The target is a bacterial RelE/ParE family toxin from a type II toxin-antitoxin system: MRIIWSPLAVDRASEIADYIAQDKPSAAEKWIDTVFSKVEQLKSSPEIGRIVPEIKDSQFRELIYGNYRIIYRIETKQISILTIRHGKQILPINEIRLQA

The starting nanobody is: QVQLQESGGGLVQAGGSLRLSCTTSGFTSPIELLSWFRQAPGEEREFVGAISVEDDDTYYADSVKGRFTISRDNAKNTFYLQMNSLKTEDTAVYYCAAEAYDEDLAEYGFVDEYWGQGTQVTVSS

Predicted structure:
Amino acid sequence: MRIIWSPLAVDRASEIADYIAQDKPSAAEKWIDTVFSKVEQLKSSPEIGRIVPEIKDSQFRELIYGNYRIIYRIETKQISILTIRHGKQILPINEIRLQA
Amino acid sequence: QVQLQESGGGLVQAGGSLRLSCTTSGFTSPIELLSWFRQAPGEEREFVGAISVEDDDTYYADSVKGRFTISRDNAKNTFYLQMNSLKTEDTAVYYCAAEAYDEDLAEYGFVDEYWGQGTQVTVSS
């Protein structure tokens, strides 16, 4: 199964890493590496993430990594990484669905 | 030292039931997620199901949905996999796993992953 990163997901990952790097650059590097490693697990285990509670559609799942939610969609031949959000942020459900 | 210990594995006839237990100990940071995985010989490790500690929300792989149930007992630091209507295809080594906040990097949202050693479940026809 192929992993496709949306431009939004890339931008969000960069923003989070930059935020961490302002305080501790080595932690930012580790965070990025860990996120990519977690996402790679989806190739063999696409159901490891739970259904996004706000959306309630079995295609839309999230990996919860500490305070972060990695939002993805399961498709026929690929998995699309749609965005990464802090756990307390309101999800823009309509925008997430339109990326599909 | 962090430890996860599975128990309750064994031999069972198809159509039967079995309950696995996973006891957790040694955690100094909050656990976020508790999970069950399984691995049959020559295959990759497969997700079975999980329970989110924050809200006790459970979710399962389609292959076991409706047959397997996860629950936990906070007083005993133990969580369970109840397996009903077992099939020969359920034969595997079952592993419990936990994700807990990192002691040093929790402020950046890091969690660490911990694994048990596995328990064998064999379903005979």

The site spans a helical face of the toxin, including Ala27, Lys30 and Trp31, a loop from Glu47 to Arg50, and a stretch from Ile64 to Arg69. Each chain is numbered sequentially, and residues below belong to the nanobody unless assigned to the toxin. All structures and binding outcomes here are computed, and none is measured.

## Position 106

What does Ala106 to Tyr do, at a CDR3 position that only grazes toxin Asn67? The ranking is essentially unchanged, and the start remains the running best. The larger ring finds no lasting partner.

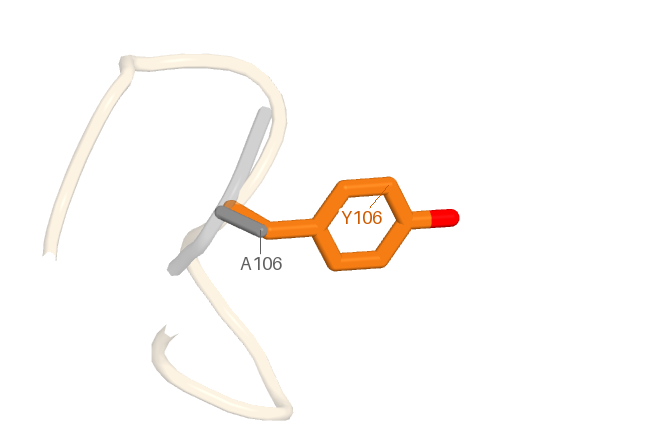
Ala106 to Tyr, with the old side chain gray and the new one orange; toxin residues, blue in other close-ups, are too distant to appear. Throughout, dashed lines are the polar contacts of just the one model drawn; a bond that most other predictions lack is treated as absent in the text.

## Positions 101 and 108

Tyr101 rests on toxin Gly66, while Tyr108 lies against toxin Ile20, Lys24 and Ala27 and hydrogen-bonds to toxin Asp23. What follows from Tyr101 to Gln with Tyr108 to Asn?

The variant ranks far lower, with no reliable binding arrangement predicted. Small amides probably cannot cover the same surface as the rings, though either replacement could be responsible.

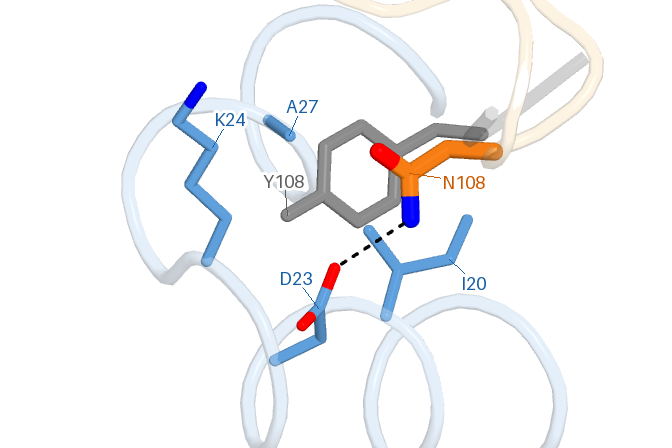
Tyr108 to Asn beside toxin Ile20, Asp23, Lys24 and Ala27.

## Positions 101 and 113

How does Tyr101 to Asn, at the contact with toxin Gly66, fare alongside Glu113 to Tyr, where the glutamate brushes toxin Lys38 and Gln41?

The pair is computed to be strongly unfavorable, and the nanobody's placement is again uncertain. Losing Tyr101 is a suspect shared with the previous variant, but neither isolates it.

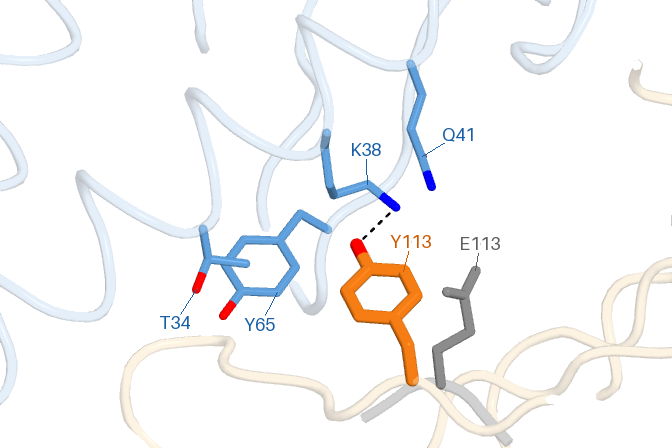
Glu113 to Tyr beside toxin Thr34, Lys38, Gln41 and Tyr65.

## Positions 32 and 55

Glu32 in CDR1 touches toxin Gly66 and hydrogen-bonds to its backbone, and Asp55 in CDR2 forms a salt bridge with toxin Arg50. What happens with Glu32 to Met and Asp55 to Gln?

The variant ranks about level and is not kept. Met32 has no stable contact, Gln55 hydrogen-bonds to toxin Arg50, and Tyr101 shifts from toxin Gly66 to toxin Asn67. These gains may offset the losses.

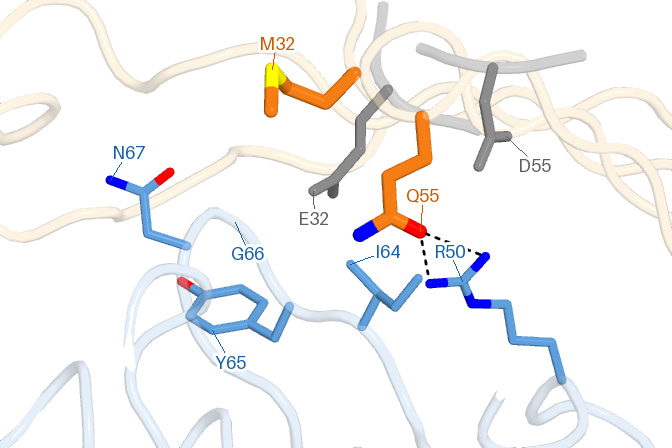
Glu32 to Met and Asp55 to Gln, with toxin Arg50 and Ile64 through Asn67.

## Position 52

Ser52 in CDR2 scarcely reaches toxin Arg50, so what does Ser52 to Ile change? It ranks higher and becomes the running best. Ile52 nestles against toxin Arg50 and Ile64, probably burying nonpolar surface that serine leaves open.

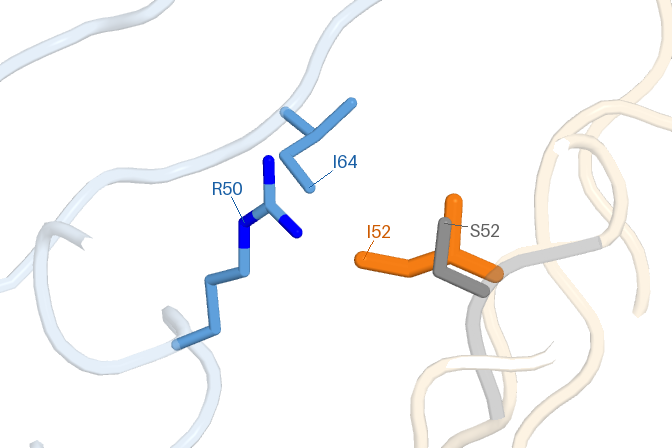
Ser52 to Ile beside toxin Arg50 and Ile64.

## Position 32

What comes of Glu32 to Phe, which replaces the side chain bonded to the backbone of toxin Gly66? It ranks lower than the running best. The ring meets toxin Ile64, and Tyr108 gains a backbone hydrogen bond to toxin Tyr68, but these apparently do not repay the lost glutamate contacts.

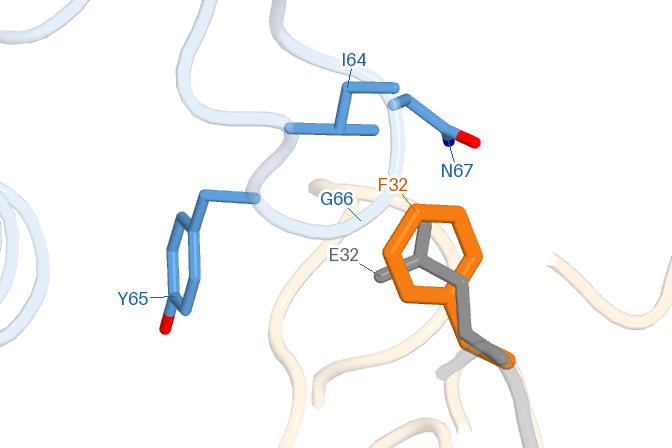
Glu32 to Phe beside toxin Ile64, Tyr65, Gly66 and Asn67.

## Position 110

Phe110 in CDR3 sits against toxin Ala27, Lys30 and Trp31. How does Phe110 to Ile compare?

It is computed to be favorable and joins Ile52 in the running best. Isoleucine keeps the same partners, although Val111 loses its backbone hydrogen bond to toxin Tyr65. A compact, branched side chain may fit this helix better.

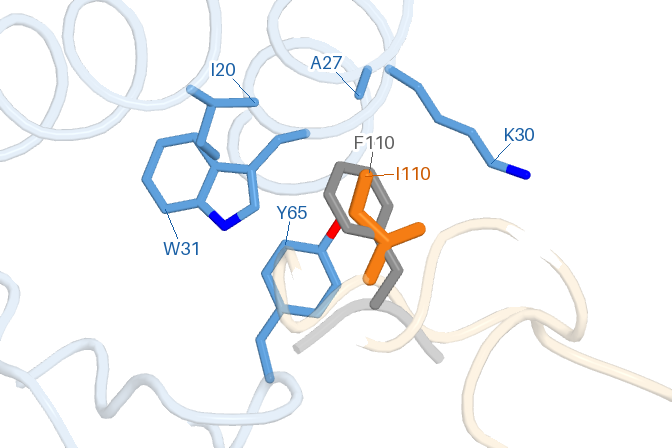
Phe110 to Ile among toxin Ile20, Ala27, Lys30, Trp31 and Tyr65.

## Position 33

Leu33 in CDR1 has no persistent toxin contact, so does Leu33 to Tyr matter? The ranking hardly moves, and leucine stays. Tyr33 reaches toxin Ile64 and Tyr101 bonds to toxin Asn67, while Glu32 lets go of toxin Ile64 and Gly66, suggesting an even trade.

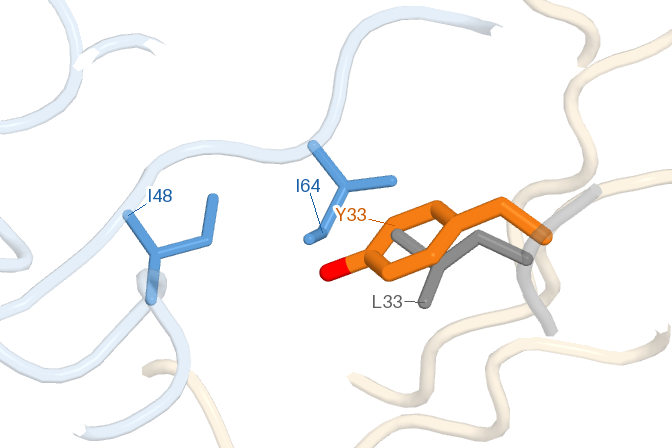
Leu33 to Tyr beside toxin Ile48 and Ile64.

## Positions 55 and 59

Asp55 pairs with toxin Arg50, while Tyr59 lies along toxin Ile48 through Arg50 and hydrogen-bonds to that loop's backbone. What do Asp55 to Gly and Tyr59 to Asn do together?

They rank lower. Asn59 bonds to the backbone of toxin Glu47, Ile48 and Gly49, but the salt bridge disappears and Ile52 leaves toxin Ile64. Extra hydrogen bonds seem insufficient to replace the packing and charge pairing.

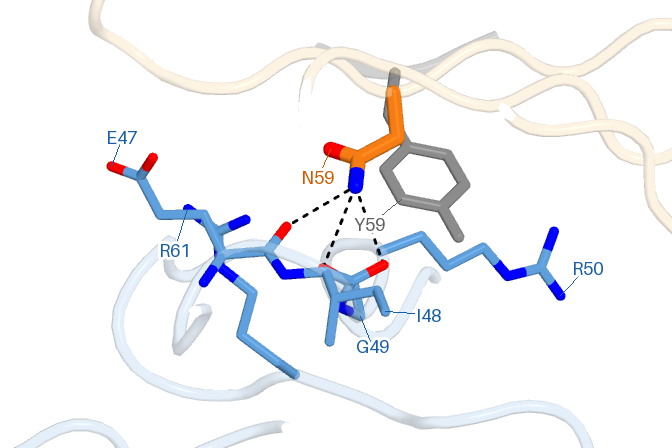
Tyr59 to Asn beside toxin Glu47 through Arg50 and Arg61.

## Positions 57 and 105

Asp57 forms a salt bridge with toxin Arg50, and Leu105 leans on toxin Lys24 and Ala27. Where do Asp57 to Asn and Leu105 to His leave the design?

It ranks much lower. Asn57 still hydrogen-bonds to toxin Arg50, but the salt bridges from positions 55 and 57 are gone, and His105 retains only toxin Ala27. Lost charge pairing, poorer packing or both could explain the drop.

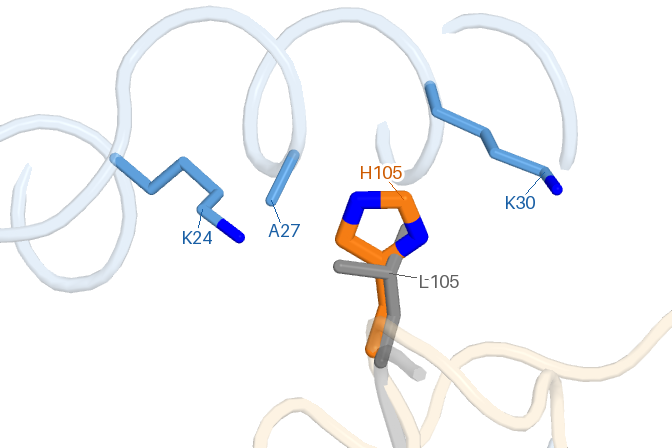
Leu105 to His beside toxin Lys24, Ala27 and Lys30.

## Position 110 again

With Ile110 seated on toxin Ala27, Lys30 and Trp31, what does Ile110 to Tyr bring? The replacement is computed to be highly unfavorable. Tyr110 keeps only toxin Lys30, and losses elsewhere include the Asp112 salt bridge to that lysine. The bulky, polar-tipped ring probably fits poorly and disturbs its neighbors.

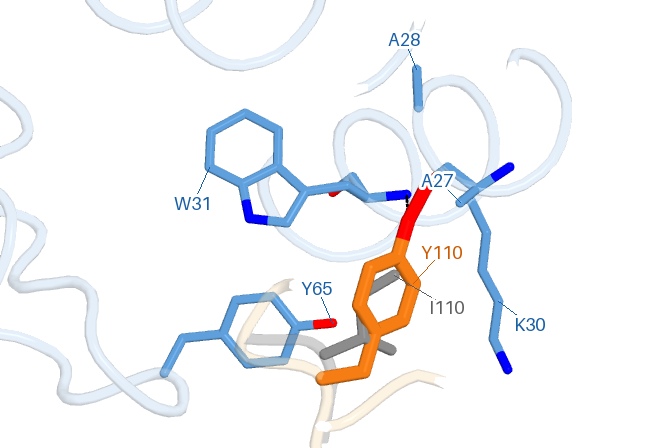
Ile110 to Tyr among toxin Ala27, Ala28, Lys30, Trp31 and Tyr65.

## Positions 99 and 111

Glu99 makes a salt bridge with toxin Lys38, and Val111 contacts toxin Tyr65. How does CDR3 take Glu99 to Tyr with Val111 to Thr?

The variant ranks higher, and both replacements enter the running best. The new residues only skim the toxin, and Asp55 loses its salt bridge. However, Tyr101 now hydrogen-bonds to toxin Asn67, and Gly109 pairs with it backbone to backbone. The benefit may come from how the loop settles, and neither replacement can be credited alone.

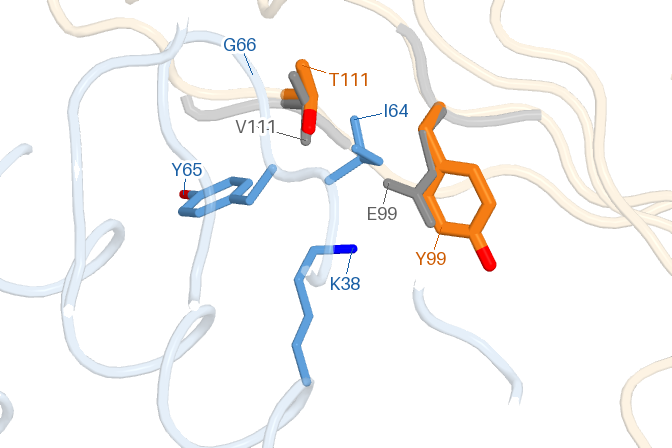
Glu99 to Tyr and Val111 to Thr, with toxin Lys38, Ile64, Tyr65 and Gly66.

## Position 113

Glu113 now makes only glancing contact with toxin Gln41. What is the effect of Glu113 to Phe?

It ranks far lower and yields no dependable model of the complex. The glutamate's sparse contacts do not explain this, though the earlier variant carrying tyrosine here fares similarly.

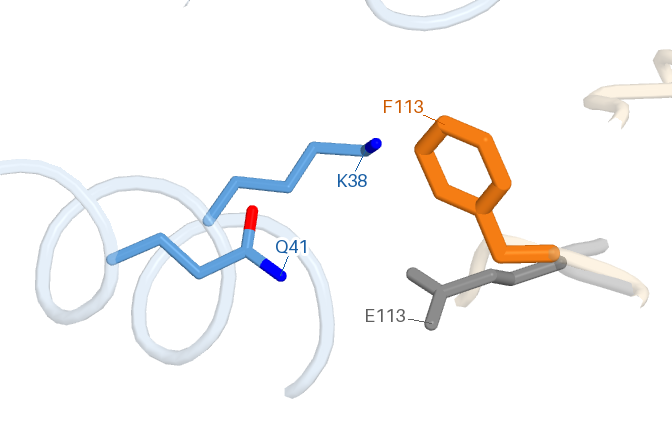
Glu113 to Phe, overlaid on the earlier design's pose, beside toxin Lys38 and Gln41.

## Positions 57 and 102

Asp57 and Asp102 form salt bridges with toxin Arg50 and Lys30, respectively. What about Asp57 to Gly with Asp102 to Tyr?

The combination is computed to be unfavorable. Thr111 settles against toxin Gly66, but neither new residue holds a contact. Losing one or both charge pairs is the likely cost.

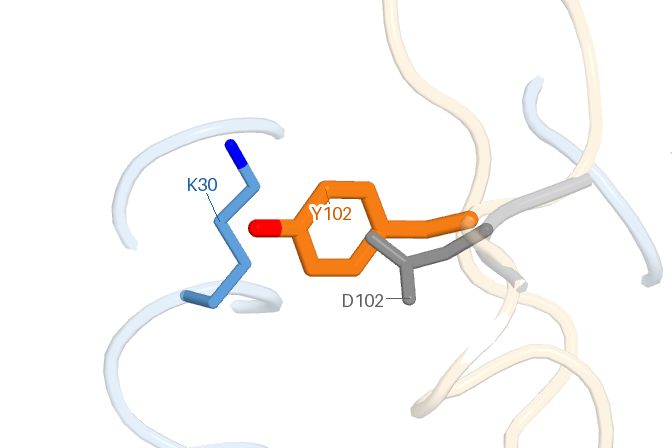
Asp102 to Tyr beside toxin Lys30.

## Position 108

Tyr108 covers toxin Ile20, Asp23, Lys24 and Ala27, hydrogen-bonding to the aspartate. What happens when Tyr108 to Phe removes its hydroxyl?

The result is neutral, and tyrosine stays. Phe108 loses that bond but keeps the packing and adds a backbone hydrogen bond to toxin Tyr68. The ring seems to matter more than the hydroxyl.

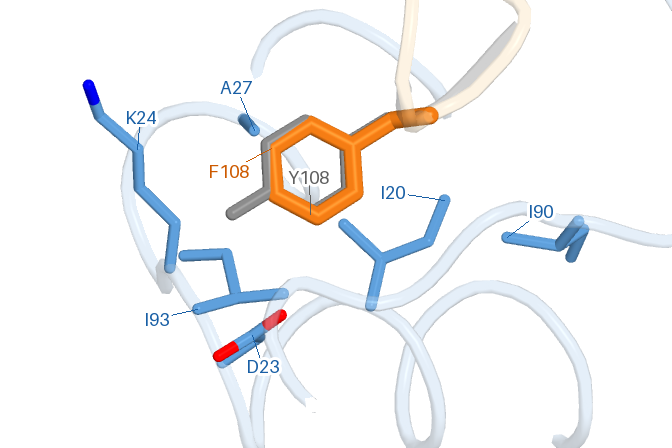
Tyr108 to Phe among toxin Ile20, Asp23, Lys24, Ala27, Ile90 and Ile93.

## Position 99

Does Tyr99 to Phe make a difference where the tyrosine just brushes toxin Lys38? It ranks about the same and is not carried forward. Phe99 is equally peripheral, and framework Glu44 gains a hydrogen bond to toxin Ser44. This hydroxyl also appears dispensable.

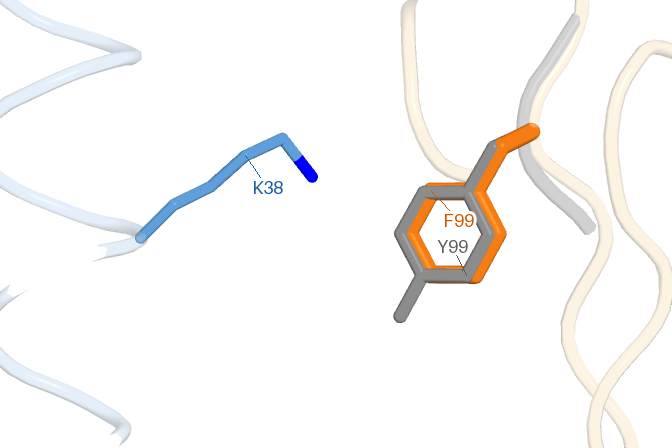
Tyr99 to Phe beside toxin Lys38.

## Position 52 again

Ile52 presses against toxin Arg50 and Ile64, so how does the similarly sized replacement Ile52 to Asn fare? It ranks lower. Asn52 hardly engages either residue, and Gly109 loses its bond to toxin Asn67, although the Asp55 salt bridge returns. As with serine, a polar side chain seems less suited to this spot.

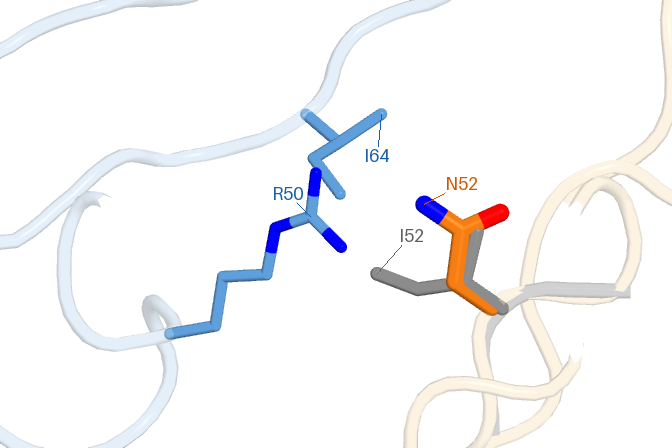
Ile52 to Asn beside toxin Arg50 and Ile64.

## What the predictions favor

The best design overall carries Ser52 to Ile, Glu99 to Tyr, Phe110 to Ile and Val111 to Thr. It ranks far higher than the start, and its interface is predicted with confidence.

Its sequence is: QVQLQESGGGLVQAGGSLRLSCTTSGFTSPIELLSWFRQAPGEEREFVGAIIVEDDDTYYADSVKGRFTISRDNAKNTFYLQMNSLKTEDTAVYYCAAYAYDEDLAEYGITDEYWGQGTQVTVSS

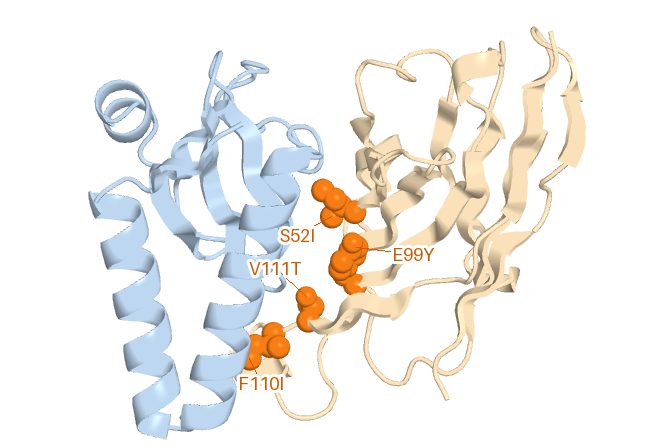
The final complex, with the toxin pale blue, the nanobody pale orange and side chains that differ from the start as orange spheres.

Against the toxin's helical face, the predictions favor a compact hydrophobic residue at nanobody position 110 and accept either tyrosine or phenylalanine at 108. Leu105 extends this packing, while Asp102 and Asp112 pair with toxin Lys30. Around toxin Arg50, they favor nonpolar Ile52 and, on the evidence of paired replacements, acidic Asp57 and aromatic Tyr59. Framework Phe37 and Phe47 cover toxin Ile48 but are never varied. Near toxin Gly66 and Asn67, the favored design has hydrogen bonds from Glu32, Tyr101 and the Gly109 backbone, and carries Tyr99 and Thr111 together.

The predictions argue against tyrosine at 110, phenylalanine at 32, small polar residues at 52 and an aromatic ring in place of Glu113. They also disfavor exchanging both Tyr101 and Tyr108 for amides, and suggest caution about removing the charge of Asp57.